The target is a SnoaL-like domain-containing protein from Burkholderia, possibly just one domain of it. The site covers a set of strands, their connecting loops and a helical patch near the N terminus.

Target: MDREQRDEASRRWIQAAAQTPEAQALIALGWQVVSPYGYSHASGWTIERCKIDGEWRTLLWKGLHIYDRFPDPEAAATHHADLTLDRS

Starting antibody Fv: VH: EVQLVESGGGVVQPGGSLRLSCVASGFTFSDYGMNWVRQAPGKGLEWVAFVSHGSFFKYYAESVRGRFTISRDDSKNTVFLQMDSLRPEDTAIYYCAKSYGEGGFYPGSAYFDHWGQGTLVTVSS VL: QSALTQPASVSGSPGQSITISCTGTTSDVEYLDFVSWYQQHPGKAPKAIIFDVSKRLSGISNRFSGSKFGNTASLTISGLQAEDEADYYCAALGSSKRLLFGGGTKVTVL

Computed backbone of the complex, before any changes:
């Protein structure tokens, strides 16, 4: 598989991930799907999740630093939204 | 049974290049992040590079940033390390290591549940 | 110097318990919740034994246990056996999205 084929496969994975109810909720909160397991926000924050022993774990990142753990990406994004409202 | 087999090590002069390969079997390779970890003779372990599932993210130790490139070919169950501008301090056994969790970058990337037997890189003047 | 500090060596007699410490800076305490431990026999590849502070990988003896208190993670080997003589490394996720290893601890069985 050459570079062009790998890039197209990655785009297809992101497009499929964006169709889920979870991703739609995050998009509504201003997040962008950057992988099947990850989201970014214009504020520089990111959300990443990983499956370990059949269980999902979700981290919210402030730049390069772990901010906190959350049960799922929607909880992380909602918390981030509360933080940005407090700043406005 | 998870197996990781590295190849491509050898002796090279400073400033030279090498490409390491690691062929994986016994798991769904495309779901997991892959790492290179090195160990200089008589020294401890040093993480070198990470590539996520789908190649969405790549990260490097500061000591190799700009000189080494990690990549993967999921159709061949193989992860690569392209090493350019090699220095004597890059002399080490290079291990391929599988991330424990599938999917996302950080919790799964912090754990190396399976390791290859390593391939020796010697950079001598 | 490593961000994760381990003693250079620890020794014990067969049947005893020994503990290996892995100490981070105050900023590294949050990352110690992701601490993992690796065993390496001479001439061999490392082998994962503990992840997530205290969770043993499949097939790892319950003589190996992990814990965390404050900014220090610990690996305890109970019922020390000759085959436990090896180098042991802690690892954690650093604040700059980099993986960090401790300097390693040589365990000697007397």
């Amino acid at each position: 598989m050459d570079r062009e084929q790998r890039d197209e496969a990655s785009r297809r994975w992101i497009q499929a991930a964006a169709q889920t109810p979870e991703a739609q909720a995050l998009i509504a909160l201003g997040w962008q799907v950057v992988s099947p397991y990850g989201y970014s926000h214009a504020s520089g924050w990111t959300i990443e999740r990983c499956k370990i022993d059949g269980e999902w774990r979700t981290l919210l990142w402030k730049g390069l630093h772990i901010y906190d753990r959350f049960p799922d990406p929607e909880a992380a994004a909602t918390h981030h939204a509360d933080l940005t409202l407090d700043r406005s | 049974e998870v197996q990781l087999v590295e190849s491509g090590g050898g002796v090279v002069q400073p400033g030279g290049s090498l490409r390491l390969s690691c062929v994986a079997s016994g798991f769904t390779f495309s779901d997991y992040g892959m790492n290179w970890v090195r160990q200089a003779p008589g020294k401890g372990l040093e993480w070198v590079a990470f590539v996520s599932h789908g190649s969405f993210f790549k990260y490097y130790a500061e000591s190799v940033r700009g000189r080494f490139t990690i990549s993967r070919d999921d159709s061949k169950n193989t992860v690569f390390l392209q090493m350019d501008s090699l220095r004597p301090e890059d002399t080490a056994i290079y291990y391929c290591a599988k991330s424990y969790g599938e999917g996302g970058f950080y919790p799964g990337s912090a754990y190396f549940d399976h390791w290859g037997q390593g391939t020796l890189v010697t950079v001598s003047s | 110097q490593s961000a994760l500090t381990q003693p250079a060596s620890v020794s014990g007699s067969p049947g005893q318990s020994i503990t290996i410490s892995c100490t981070g800076t105050t900023s590294d305490v949050e990352y110690l919740d992701f601490v993992s431990w690796y065993q390496q026999h001479p001439g061999k590849a490392p082998k994962a034994i503990i992840f997530d502070v205290s969770k043993r990988l499949s097939g790892i003896s319950n003589r190996f246990s992990g814990s965390k208190f404050g900014n220090t993670a610990s690996l305890t080997i109970s019922g020390l056996q000759a085959e436990d003589e090896a180098d042991y490394y802690c690892a954690a996720l650093g604040s700059s999205k980099r993986l960090l290893f401790g300097g390693g601890t040589k365990v000697t069985v007397l």

Numbering is sequential along each chain. Binder residues carry VH or VL, and unlabelled residues belong to the target. Nothing here is measured in a lab: the structures are predicted, and each effect is judged from the computed interface.

At the start, CDR-H3 pairs its backbone with Arg49 and Lys51, CDR-H2 sits against Trp13 and Ser35 through Tyr37, and VL covers Leu59, Trp61 and Ile66. Each step mutates the best design so far, the parent.

Step 1 is VH G103P, and predicted affinity is far lower. This CDR-H3 glycine only grazes Tyr37 and Arg49, but its neighbours make the backbone pairing. Proline restricts the backbone and lacks an amide hydrogen, which may be why the variant has no reliable pose.

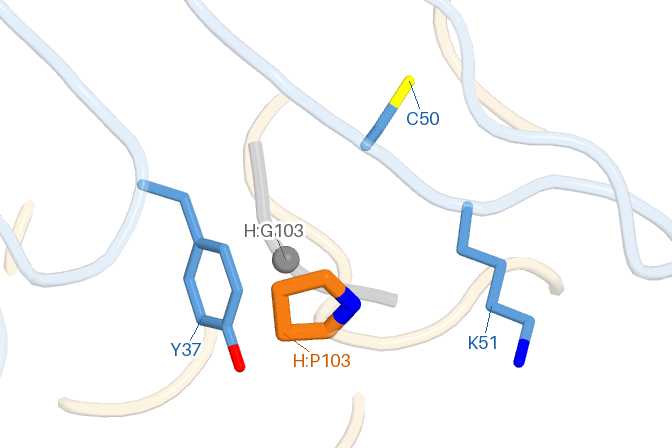
VH G103P with Tyr37, Cys50 and Lys51; close-ups show old side chains in gray, new ones in orange and target residues in blue. The close-ups each come from a single predicted structure, whose polar contacts are dashed; a bond that most other predictions lack is treated as absent in the text.

Step 2, VH G101R, is predicted to destabilize the complex severely. The glycine, also in CDR-H3, lightly touches Cys50, Lys51 and Ile52. With arginine the binder cannot be placed confidently, suggesting too little room for a long side chain.

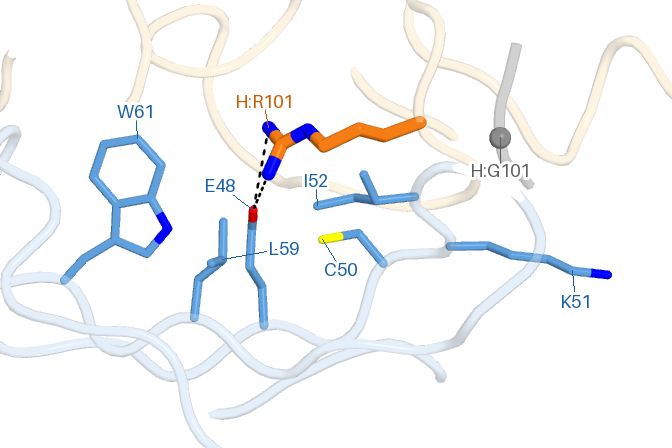
VH G101R near Cys50, Lys51 and Ile52.

Step 3, VH Y106R, comes out ahead in the prediction and becomes the parent. The CDR-H3 tyrosine rests on Leu59, whereas arginine lies against Trp61 and hydrogen-bonds to Thr46, its backbone bonding to Glu48. A long side chain with a polar tip plausibly suits this mixed surface. VH His53 and VH Glu102 also gain hydrogen bonds to Ser35 and Tyr37 respectively, though some VL packing goes.

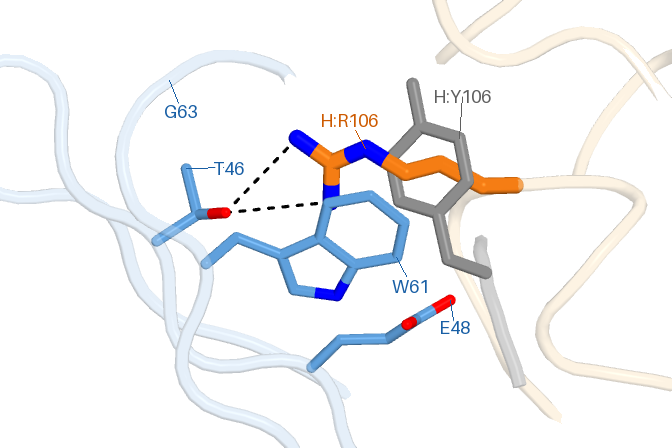
VH Y106R with Thr46, Glu48 and Trp61, the old binder overlaid on the new pose.

Step 4, VH G104W, gives a large predicted loss. The glycine pairs backbone to backbone with Arg49. A bulky indole probably prevents that close approach, and no convincing binding mode remains.

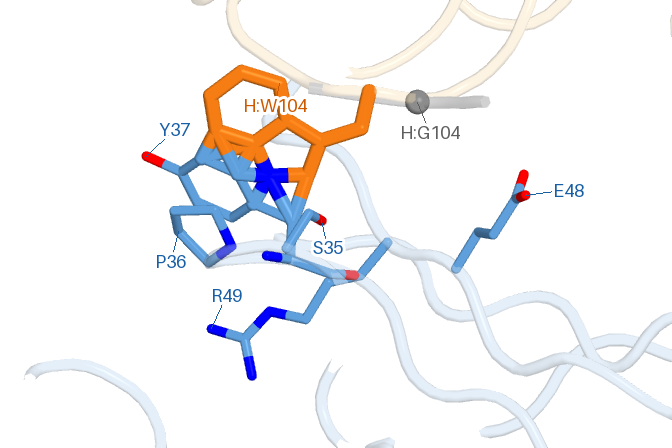
VH G104W beside Tyr37, Glu48 and Arg49.

Step 5 combines VH G101V + VH S109R + VL Y31S, and predicted affinity is much lower. In the parent, VH Ser109 hydrogen-bonds to Glu48 and Arg57, and VL Tyr31 in CDR-L1 leans on Ile66. The new pose is uncertain. Crowding at VH 101 would fit step 2, but no mutation is isolated.

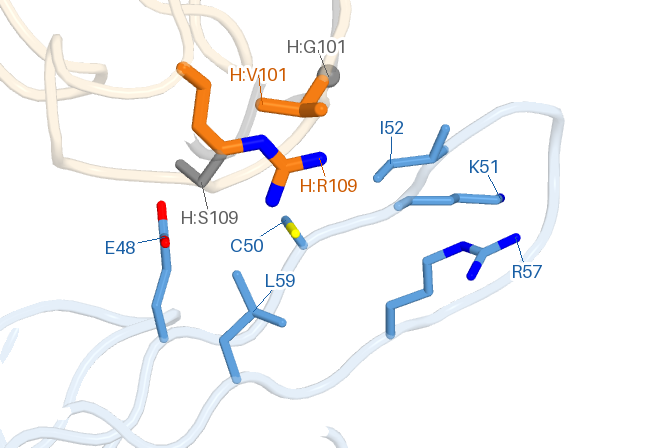
VH G101V + VH S109R with Glu48, Cys50, Ile52 and Arg57.

Step 6, VH G101S + VH Y111E + VL Y31L, comes out far behind in the prediction. VH Tyr111 only brushes Arg57, and although glutamate could complement that charge, no dependable pose emerges. Even serine may be too big at VH 101, but either accompanying mutation could be responsible.

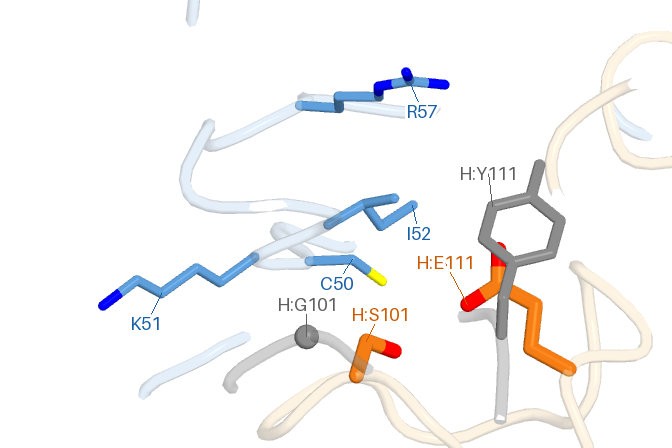
VH G101S + VH Y111E with Cys50, Lys51, Ile52 and Arg57.

Step 7, VH G103Q, is expected to give a much weaker binder. The glycine skims Tyr37, Arg49 and Cys50, and the variant has no settled placement. Glutamine keeps its amide hydrogen, so the problem here seems broader than proline's peculiarities.

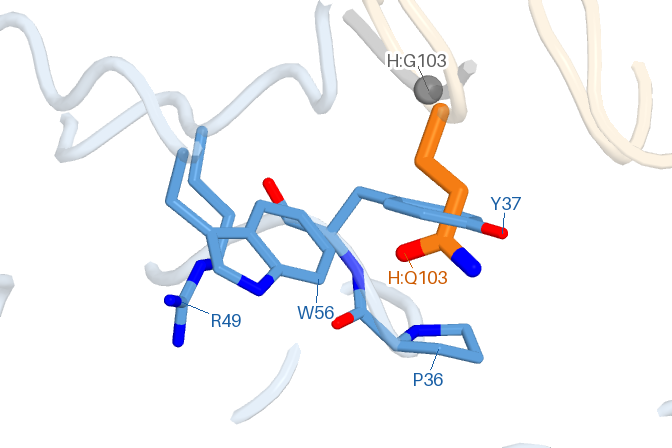
VH G103Q overlaid on the parent's pose, near Tyr37, Arg49 and Trp56.

Step 8 is VH G103D, a large predicted loss. Aspartate might seem a match for nearby Arg49, yet the pose is again unreliable. Together, the substitutions suggest that this position needs glycine's small size or backbone freedom.

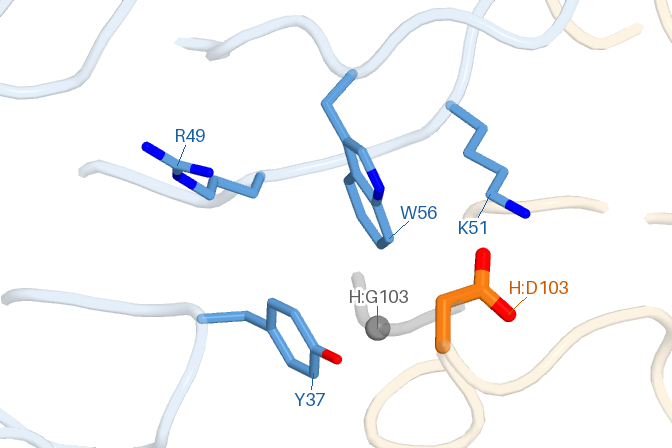
VH G103D with Tyr37, Arg49, Lys51 and Trp56.

With step 9, VH H53G + VH R106V + VL L93R, predicted affinity is lower. Removing the CDR-H2 histidine costs its Ser35 hydrogen bond and Tyr37 packing. Valine gives up arginine's bonds and Trp61 contact, hardly reaching Glu48, while VL Arg93 in CDR-L3 keeps Trp61 but loses Ile66. New contacts, including a salt bridge from VL Lys97 to Glu48, apparently do not compensate.

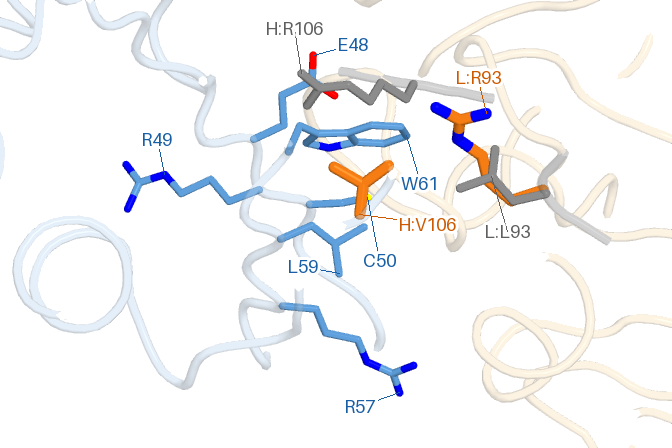
VH R106V + VL L93R with Glu48, Leu59 and Trp61, the old binder overlaid on the new pose.

Step 10, VH P107A + VL E30G + VL K97R, is predicted to stabilize the complex and is carried forward. The proline has no persistent contact, but alanine bonds through its backbone to Glu48, as VH Gly108 now does. Restoring an amide hydrogen could explain this, though the credit cannot be divided. VL 97 shifts from Leu64 to Trp61, VL 30 lets go of His65, and VH Ser109 loses its hydrogen bonds.

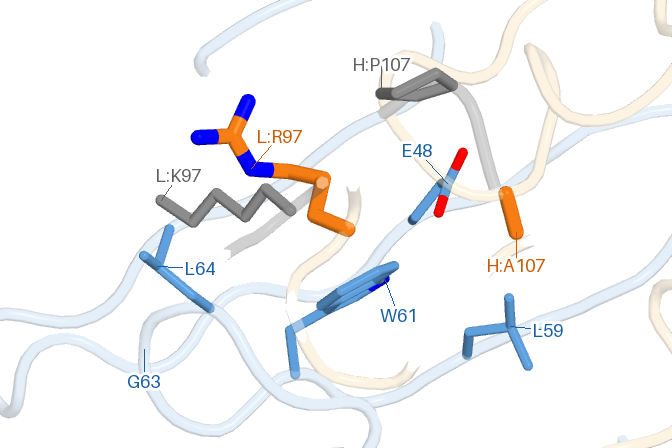
VH P107A + VL K97R with Glu48, Trp61 and Leu64.

Step 11, VH H53D + VH Y100P + VL F34K, falls far behind in the prediction. All replace interface rings: histidine on Trp13, Ser35 and Tyr37, tyrosine on Ile52 and Asp53, and phenylalanine on Leu59 and Ile66. Charges likely suit those largely nonpolar patches poorly, but there is no trustworthy pose to inspect.

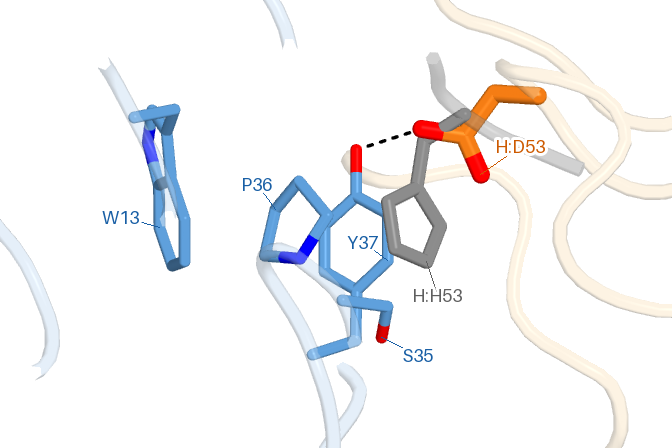
VH H53D with Trp13, Ser35, Pro36 and Tyr37.

Step 12 is VH H53D alone, and predicted affinity is far lower. This mutation is enough to leave the pose uncertain, so step 11 says little about the other two. Aspartate probably cannot reproduce histidine's aromatic packing and Ser35 bond, and its charge is costly to bury.

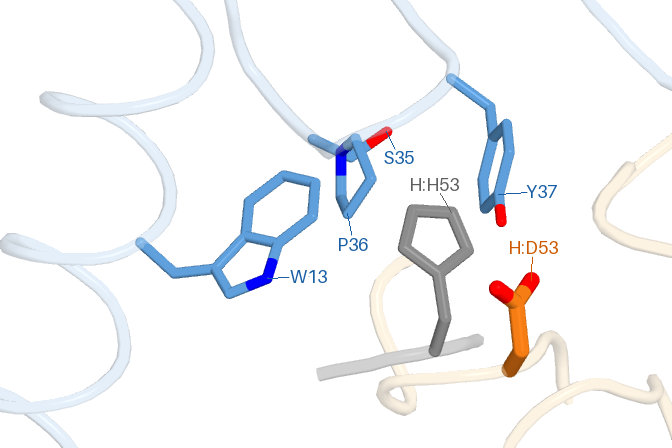
VH H53D beside Trp13, Ser35, Pro36 and Tyr37.

Step 13, VH G103K + VH F105Y + VL K55N, brings a large predicted loss. VH Phe105 lies against Gly38 and Glu48, and VL Lys55 in CDR-L2 sits near the like-charged Arg57. Removing that repulsion should be benign, but no clear pose survives. Earlier steps make the glycine replacement the main suspect.

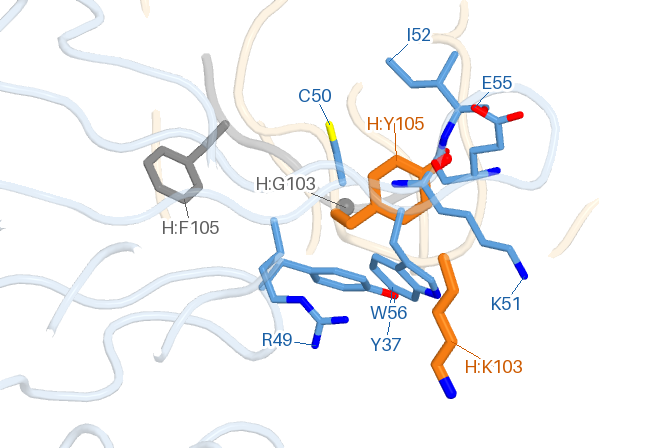
VH G103K + VH F105Y overlaid on the parent's pose, near Tyr37, Arg49 and Lys51.

Step 14, VH S55G + VH F105I + VH R106F, is expected to give a stronger binder and becomes the parent. Isoleucine still packs against Glu48, and VH 105 and VH 106 keep their backbone bonds to it. Arginine's contacts with Thr46, Trp61 and Gly63 disappear, and VH 55 in CDR-H2 has no lasting contact before or after. The contacts do not explain this gain.

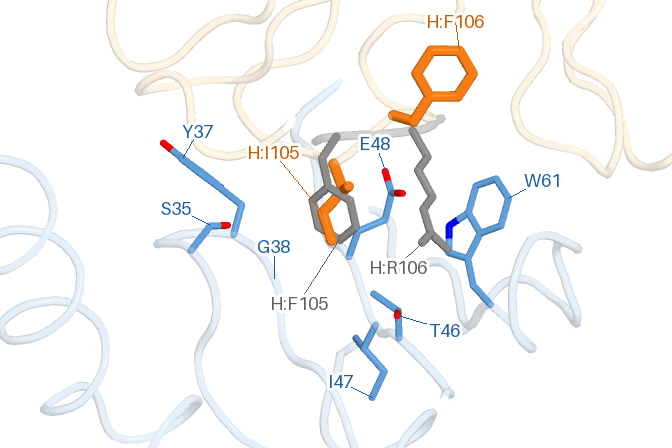
VH F105I + VH R106F with Gly38, Thr46, Glu48 and Trp61.

Step 15, VH G108L, is predicted to destabilize the complex. Where glycine just grazes Glu48 and Cys50, leucine adds a backbone bond to Glu48 and presses against Glu48 through Cys50, Arg57 and Leu59. However, VH Asp31 loses its Tyr37 hydrogen bond and VH His53 trades packing on Ser35 for Pro36, so the bulk may displace neighbouring loops.

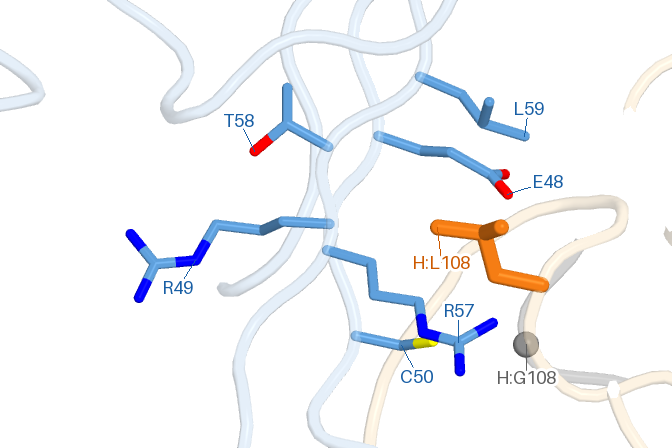
VH G108L with Glu48, Arg49, Cys50, Arg57 and Leu59.

At step 16, VH G104S, predicted affinity is much lower. The backbone bond to Arg49 gives way to glancing contact, although VL Asp33 gains a salt bridge to Arg69. As with tryptophan, the pairing seems to need a geometry that glycine allows.

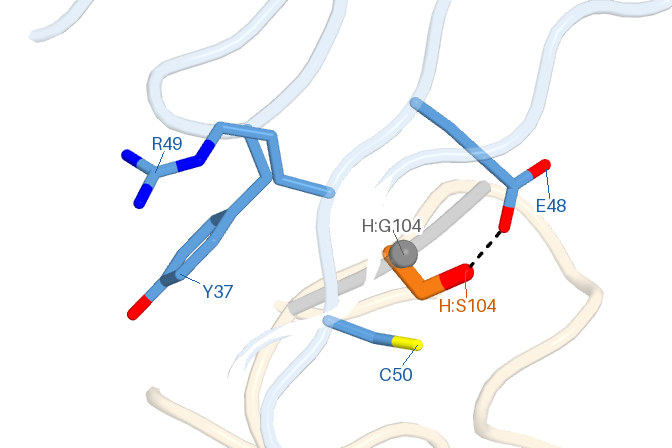
VH G104S near Glu48, Arg49 and Cys50.

Step 17, VL R97Y, leaves predicted affinity about level, and the parent stays. Both side chains lie against Trp61 and Leu64, suggesting that packing matters more than charge here. Elsewhere, new polar contacts with Arg69 and Ile66 accompany the loss of VL Phe34's packing on Ile66.

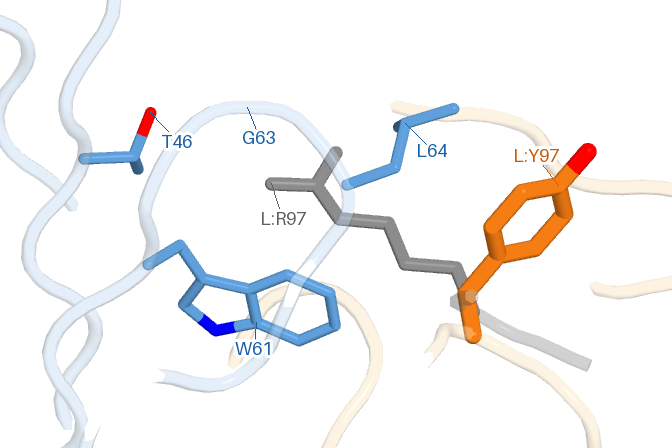
VL R97Y with Trp61, Gly63 and Leu64.

Step 18, VH I105V, comes out far behind in the prediction. Valine is just one carbon smaller and keeps both the backbone bond and the packing with Glu48, while VL Leu93 gains contact with Ile66. Nothing in these contacts accounts for so large a drop.

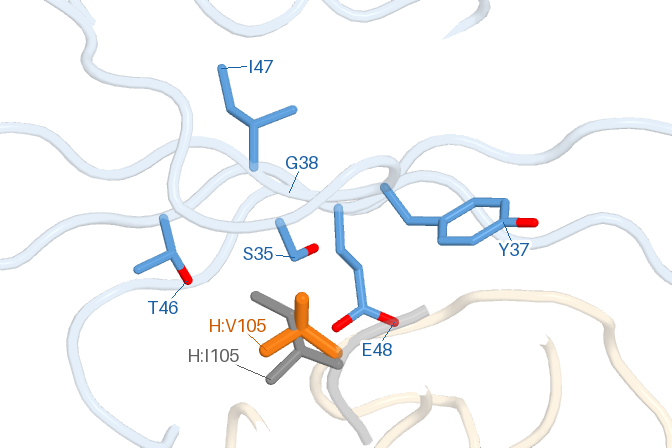
VH I105V with Tyr37, Gly38 and Glu48.

The best design is that of step 14, with predicted affinity far above the start and a confidently modelled interface. It carries VH S55G + F105I + Y106F + P107A and VL E30G + K97R.

Final design: VH: EVQLVESGGGVVQPGGSLRLSCVASGFTFSDYGMNWVRQAPGKGLEWVAFVSHGGFFKYYAESVRGRFTISRDDSKNTVFLQMDSLRPEDTAIYYCAKSYGEGGIFAGSAYFDHWGQGTLVTVSS VL: QSALTQPASVSGSPGQSITISCTGTTSDVGYLDFVSWYQQHPGKAPKAIIFDVSKRLSGISNRFSGSKFGNTASLTISGLQAEDEADYYCAALGSSRRLLFGGGTKVTVL

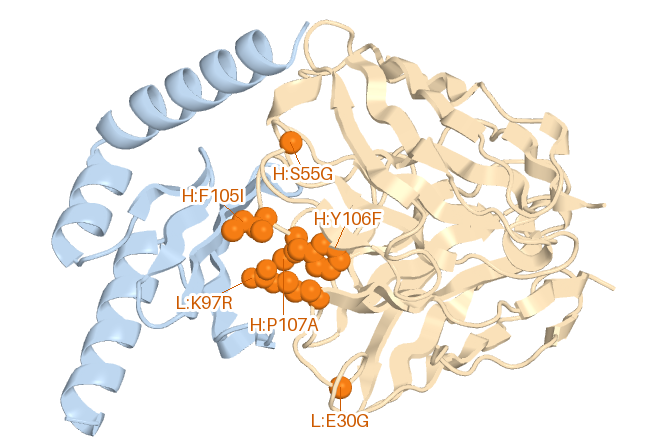
The final complex, with the target pale blue, the binder pale orange and side chains changed from the start as orange spheres.

Against this target, the predictions favor a CDR-H3 that binds largely through its backbone: VH Glu102 with Lys51, VH Gly104 with Arg49, and VH 105 to 107 with Glu48. They prefer isoleucine to valine at VH 105 and arginine to tyrosine at VH 106. VH Phe106 and VH Ala107 are favored as parts of combinations.

Around that loop, the best model keeps VH His53 on Ser35 and Tyr37, and aromatic side chains on the nonpolar patches: VH Phe56 on Trp13 and Ile14, VH Tyr100 on Ile52, and VL Tyr31 and VL Phe34 on Ile66, though these four are never mutated alone. Either arginine or tyrosine serves at VL 97. The predictions argue against replacing the glycines at VH 101, 103 and 104, putting aspartate at VH 53, or adding leucine's bulk at VH 108, even though it touches more of the target.